# Nanobody mutations against the potassium binding protein Kbp

The starting nanobody covered a strand of the potassium binding protein Kbp from Chiayiivirga flava, the proline-rich loop that follows it, and a few neighbouring polar side chains. No binding was measured: all structures and effects described here came from computational prediction.

Target sequence, possibly one domain of the protein: MSLFDFVKSAGEKLLDLNPAKQASDLLVEHVRKFRLGGDDLKVERDGGKVTVSGRAKTQEEREKIVLALGNVAGVEQVQDVIFIDPSNTGPAPTPPSPLDAPAPAALQTAPAAQFYTVQKGDTLSAISKQFYGNANLYNRIFEANRPMLTHPDKIYPGQALRIPPKAD

Starting nanobody: QVQLVESGGGLVQPGGSLRLSCVDSRSISSTDQLNWYRQAPGKERELVAALNSQGYTLYADSVKGRFTISRDNAKNTVYLQMRDLKPEDTAVYYCNLINEITGRVTPWGQGTQVTVSS

Folding the sequences together gives this model.
Amino acid sequence: MSLFDFVKSAGEKLLDLNPAKQASDLLVEHVRKFRLGGDDLKVERDGGKVTVSGRAKTQEEREKIVLALGNVAGVEQVQDVIFIDPSNTGPAPTPPSPLDAPAPAALQTAPAAQFYTVQKGDTLSAISKQFYGNANLYNRIFEANRPMLTHPDKIYPGQALRIPPKAD
Amino acid sequence: QVQLVESGGGLVQPGGSLRLSCVDSRSISSTDQLNWYRQAPGKERELVAALNSQGYTLYADSVKGRFTISRDNAKNTVYLQMRDLKPEDTAVYYCNLINEITGRVTPWGQGTQVTVSS
Repeated sequence: MSLFDFVKSAGEKLLDLNPAKQASDLLVEHVRKFRLGGDDLKVERDGGKVTVSGRAKTQEEREKIVLALGNVAGVEQVQDVIFIDPSNTGPAPTPPSPLDAPAPAALQTAPAAQFYTVQKGDTLSAISKQFYGNANLYNRIFEANRPMLTHPDKIYPGQALRIPPKAD
Repeated sequence: QVQLVESGGGLVQPGGSLRLSCVDSRSISSTDQLNWYRQAPGKERELVAALNSQGYTLYADSVKGRFTISRDNAKNTVYLQMRDLKPEDTAVYYCNLINEITGRVTPWGQGTQVTVSS
């Protein structure tokens, strides 16, 4: 689950104008404009392979960072070396309360999603029918890919999306 | 319920060493990220060390070169070796596990107190 493949010719055109050193900074800036990743986020580029390290608060954020990088034109692989740090996502141990006993429900990062590469002619509704059996669940896919995805109709061939498991 | 039990804390002089242990009554999974956190009074809990399922480690800048996270699979135990301890390291230390496939995070234990004082 640590090396992900992407369509090199698709995605945001950030890297064409910049040397490899500036490419790493541009990639970090690109992730941070989506308000993803911690202060220790690092990106290293070797040709079409990008290695990302640092911390994310949740598995969802980790996956979104990987997608934000993978959907940059010229990136064909992302090596994920991100650590999940939920230290501020739940209460510290406190004097026992009624909720401590059932606390596993506060546990607390999403399960790993599937990544799906958009095909020519796809809509989010069609993808939703493929993965969930129900085209009307497309908004779950849209929300799972915000803020990189700004509108449900603005997907493109070669774009990678995270498809969260049907919850519950 | 899974509950991790931290131990090995105590009172130590600056420059001293301690090894913290974290024992899981159930097996530690090969897909778990292993973590040590600390929380000083009035401060937010912070991650100080992590070891992921691929063997990569991460350390907070304040502890790099002084702390080492490791595991002993035979004993189902996670360790934090702390060297060159400083008063700033005084805190309650906690471990937890995060399963990298399911996203499950173990509940917090009671922690173990580390006090660095002359």

Numbering is sequential along each chain, with no antibody scheme. The binder's Q33, A50, N52 and L58 gathered around target F83, its framework met target D85 through N88, and its CDR3 reached target I84, P86, R62 and A112. Each mutant was built on and compared with the best design so far, called the reference, which was initially this nanobody.

## G103A/V105K

For the G103A/V105K mutant, the predicted strength of binding shrank. Both CDR3 residues had only grazed the target, G103 at target T109 and A110, and V105 at target L107 and T109. The mutant could not be placed reliably, and such faint contacts did not explain why.

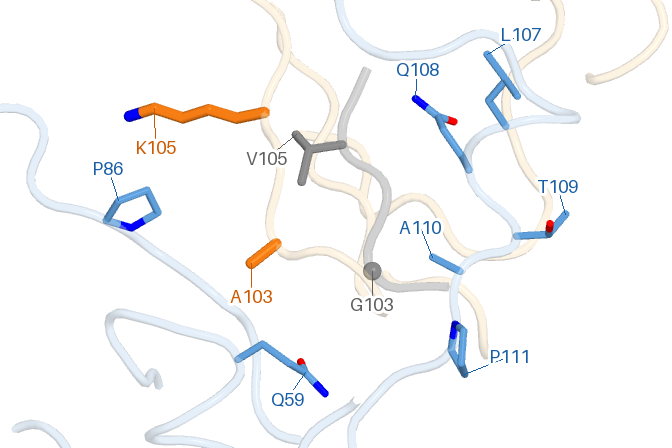
G103A/V105K near target L107, T109 and A110, with old side chains gray, new ones orange and target residues blue. Only one of the repeated predictions is pictured each time, with dashes for its possible hydrogen bonds; the text counts only contacts that most of the models share.

## I98V/G103L

With I98V/G103L, modelled binding suffered. In CDR3, I98 had rested against target I84 and P86, whereas the shorter valine held no consistent contact, probably for lack of reach. L103 met target Q59 and A112 and made a backbone hydrogen bond to target T109. The pose shifted: binder Y37 gained a hydrogen bond to target D85, but binder Q54 lost its bond to target S2, and binder E100 its salt bridge to target R62.

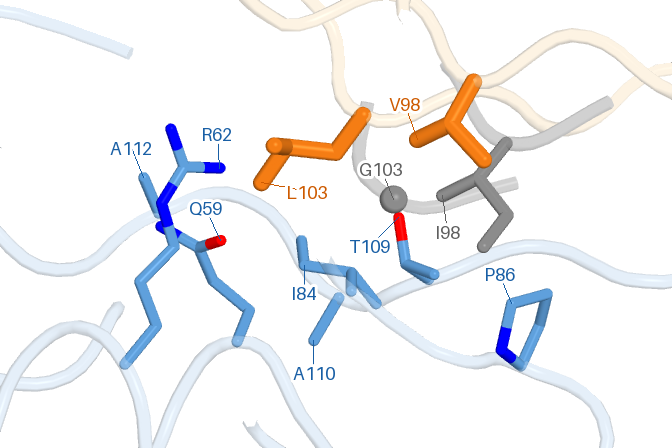
I98V/G103L with target Q59, I84, P86, T109 and A112.

## N52I/Y56L

N52I/Y56L was expected to decrease affinity sharply. These CDR2 residues had lain on the target's strand, N52 against F83 and Y56 against V81, and no dependable pose remained. Aliphatic side chains might seem suited to so hydrophobic a surface, so shape may have mattered more than greasiness, though neither mutation was tested alone.

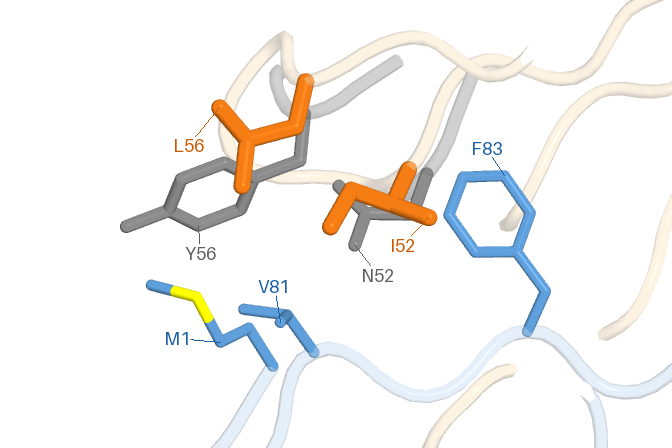
N52I/Y56L beside target V81 and F83.

## T57P/I98E

The binder with T57P/I98E was a far weaker predicted hit than the reference and had no credible pose. I98E put a carboxylate in the CDR3 position that had faced nonpolar target I84 and P86, a likely penalty. T57 had only brushed target F83, but proline there could also have distorted the CDR2 backbone.

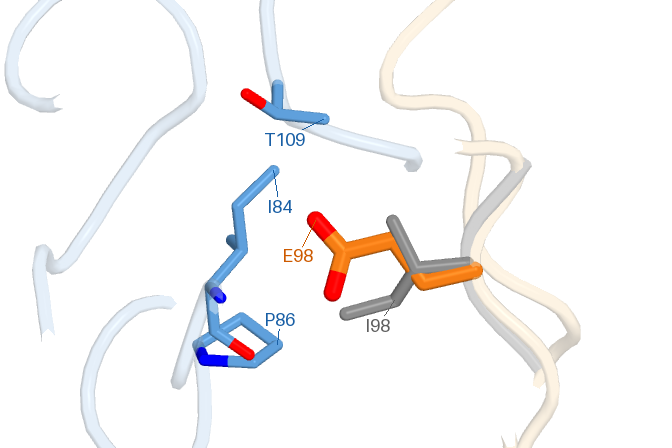
I98E laid onto the earlier pose, with target I84 and P86.

## I98L/I101F

For I98L/I101F, computed binding strength fell. In CDR3, L98 kept target I84 but lost target P86, suggesting that isoleucine's branching fitted better. I101 had formed a main-chain hydrogen bond with target A112, while F101 lay against target M1 instead. Binder E44 also stopped packing against target N88.

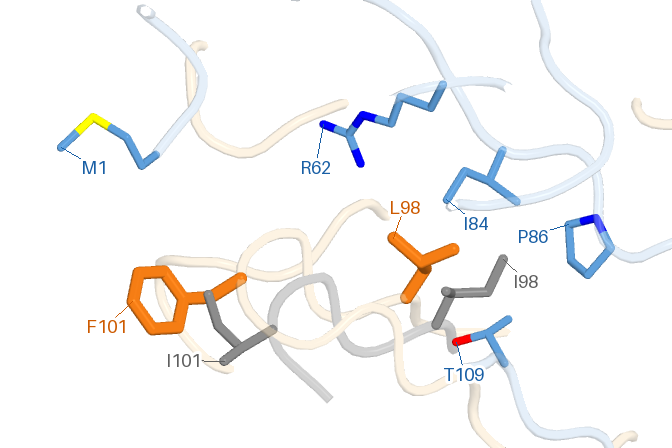
I98L/I101F with target M1, I84 and P86.

## L51H/L58V

With L51H/L58V in CDR2, predicted binding suffered. Position 51 only skimmed target F83 with either side chain. L58 had spanned target R55 and F83, but valine reached only F83, a plausible cost of shortening it. Binder E44 lost its packing on target N88, and new main-chain bonds from binder G103 and V105 to target T109 and L107 did not make up the difference.

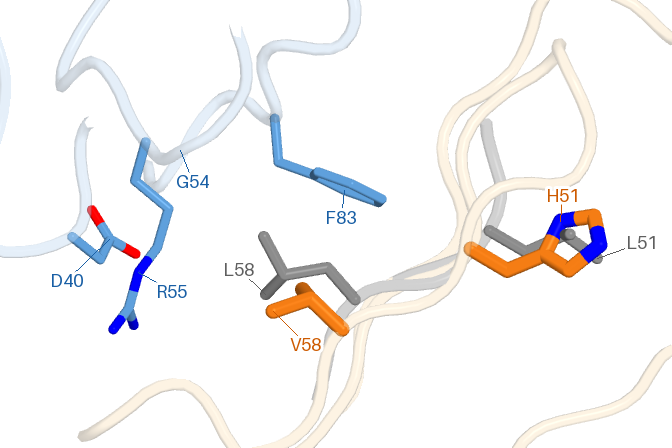
L51H/L58V near target R55 and F83.

## Q54I/L58G

Q54I/L58G was expected to decrease affinity greatly, and the complex could not be modelled with confidence. Isoleucine lacked the amide with which Q54 had hydrogen-bonded to target S2, and glycine left no side chain to cover target R55 and F83. Either CDR2 change could have been responsible.

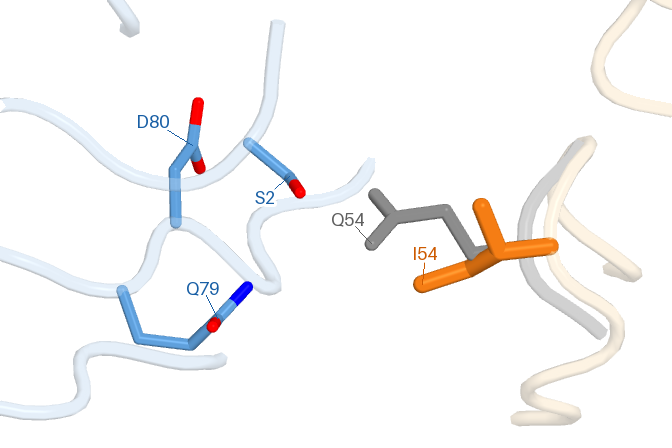
Q54I laid onto the earlier pose, with target S2, Q79 and D80.

## L58R/G103S

The L58R/G103S binder was a comparable hit in the prediction and did not replace the reference. R58 kept the packing on target R55 and F83 and added a salt bridge to target D40, perhaps offset by the like charge of R55. The pose moved, leaving S103 loosely near target Q59, I84 and P86. Binder N52 and Y56 gained hydrogen bonds to target I82 and Q79, while framework packing on target D85 and N88 was lost.

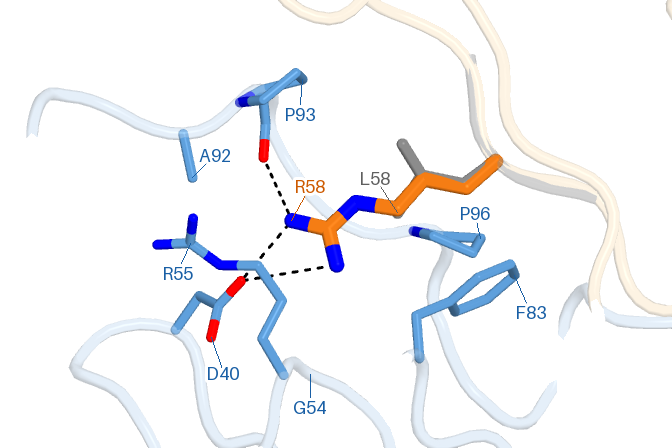
L58R with target D40, R55 and F83, the old binder laid onto the new pose.

## E100D/V105T

For E100D/V105T in CDR3, the predicted strength of binding shrank steeply, with no trustworthy pose. Aspartate kept the charge that had paired E100 with target R62, but on a shorter arm. Threonine added a hydroxyl where V105 had grazed target L107 and T109. The earlier contacts did not readily explain so large a loss.

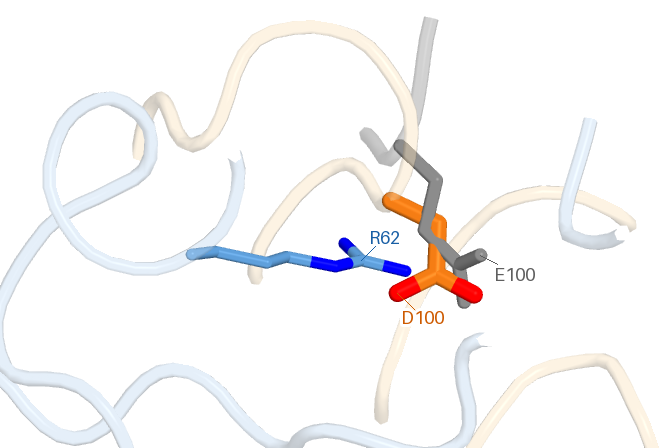
E100D beside target R62.

## L58A/V105N

With L58A/V105N, modelled binding suffered and the placement became uncertain. Alanine was probably too small to span target R55 and F83, consistent with the valine and glycine mutants. Asparagine also put a polar group near target L107, so the causes could not be separated.

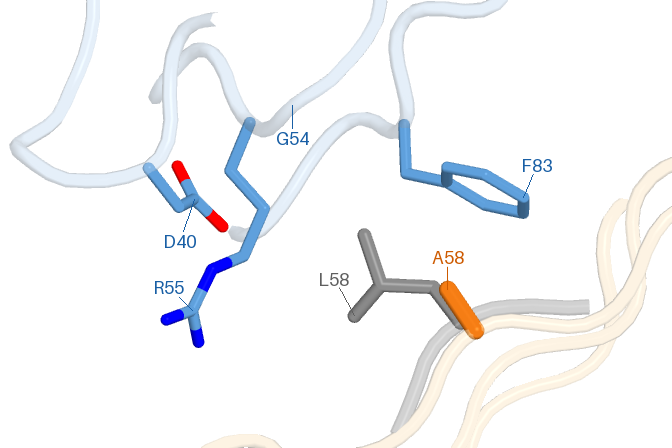
L58A laid onto the earlier pose, with target R55 and F83.

## L58Y/R104Q

L58Y/R104Q was expected to increase affinity, and this mutant became the reference. Y58 retained the packing on target R55 and F83 and added a hydrogen bond to R55. Tyrosine plausibly suited this spot by offering a broad ring and a polar tip without positive charge.

Q104, like the arginine before it, made only glancing contact around target L107. Nearby, however, the backbones of binder T102, G103 and V105 formed hydrogen bonds to target Q108, T109 and L107, respectively. The G103 and V105 bonds had also appeared in L51H/L58V, so they alone did not ensure a gain.

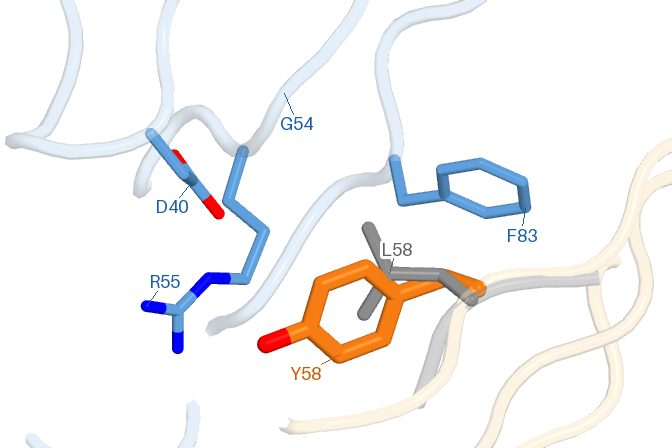
L58Y with target D40, R55 and F83.

## Y56F/V105I

The Y56F/V105I binder was a stronger predicted hit and became the next reference. Without the hydroxyl, the CDR2 ring still lay on target V81 and now met target Q79 too. In CDR3, I105 kept valine's packing on target L107 and Q108 and its main-chain bond to L107, while also reaching target P86. Both conservative changes extended the packing, and either may have carried the gain.

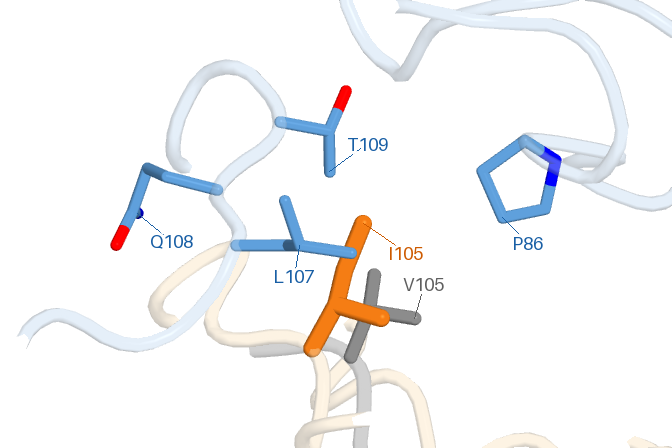
V105I among target P86, L107 and Q108.

## F56V/Q104I

For F56V/Q104I, computed binding strength declined. V56 touched target V81 and F83 but gave up target Q79, which suggested, as the leucine mutant had, that a ring fitted better here. I104 remained as marginal as glutamine at target L107 and Q108. Binder Q54 recovered a hydrogen bond to target S2 without rescuing the mutant.

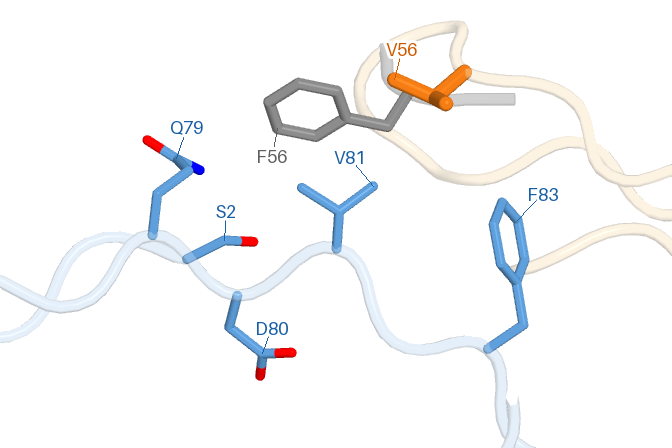
F56V with target Q79, V81 and F83.

## L51N/Y58R

With L51N/Y58R, predicted binding suffered badly and no reliable pose emerged. Arginine removed the ring and hydroxyl that had engaged target R55 and F83, and brought like charge toward R55. Yet R58 had been tolerated in place of leucine, so it may not have been the whole cause. L51 had scarcely met the target, and asparagine there might have unsettled CDR2 itself.

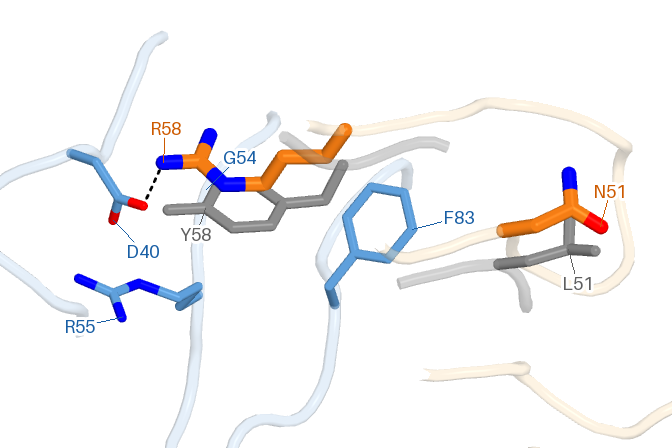
L51N/Y58R near target D40, R55 and F83.

## Q54N/E100L

Q54N/E100L was expected to increase affinity, and both mutations were kept. In CDR2, Q54 had merely rested against target S2 in the reference, whereas the shorter N54 hydrogen-bonded to it. In CDR3, L100 gave up the salt bridge to target R62 and made a backbone hydrogen bond to target Q59. Binder W108 lost its contact with target P93. The salt bridge was thus dispensable here, perhaps because exposed ion pairs gain little over staying hydrated.

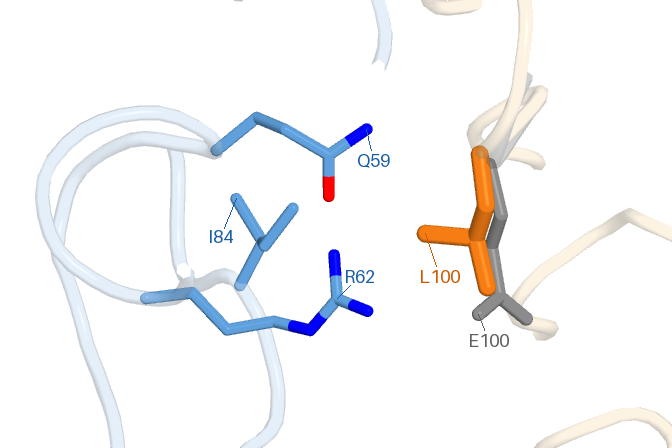
E100L with target Q59, R62 and I84.

## What the predictions favored

The best design was this last mutant, carrying Q54N/Y56F/L58Y/E100L/R104Q/V105I. Its predicted binding was far better than that of the starting nanobody, and its interface was modelled with confidence.

Final sequence: QVQLVESGGGLVQPGGSLRLSCVDSRSISSTDQLNWYRQAPGKERELVAALNSNGFTYYADSVKGRFTISRDNAKNTVYLQMRDLKPEDTAVYYCNLINLITGQITPWGQGTQVTVSS

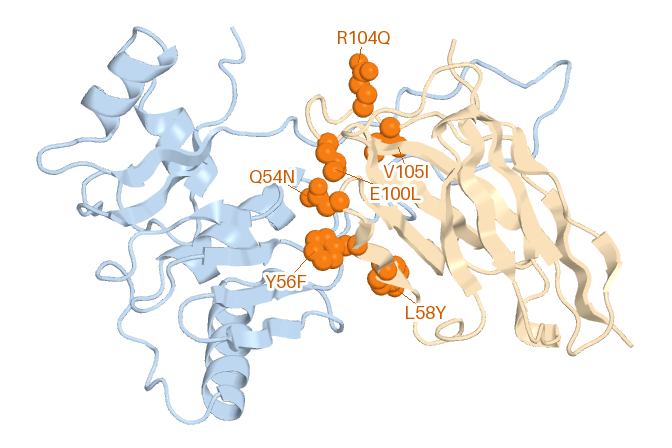
The final complex, with the target pale blue, the binder pale orange and side chains that differ from the start as orange spheres.

Because mutations came in pairs, single-position preferences remained inferences. The predictions favored enclosing target F83 with binder Q33, A50, N52 and Y58, with tyrosine at 58 also hydrogen-bonding to target R55. They favored an aromatic ring at binder 56 over target Q79 and V81, and a short amide at 54 for target S2. Binder Y37, E44, R45 and L47, never mutated, supplied framework contacts along target D85 through N88.

In CDR3, the favored side chains were isoleucine at 98, against target I84 and P86, and isoleucine at 105, against target P86, L107 and Q108. Main-chain hydrogen bonds held much of the rest, from binder L100 to target Q59 and from binder 101, 102, 103 and 105 to the target's L107 to A112 stretch. No replacement of binder I101 or G103 was part of an improved mutant, and position 100 did not need a charge.

The predictions argued against small residues at binder 58, aliphatic ones at 56, any of the tested substitutes for I98, and polar or charged residues at 105. Changes at binder 51, 52 and 57 appeared only in mutants predicted to bind less well.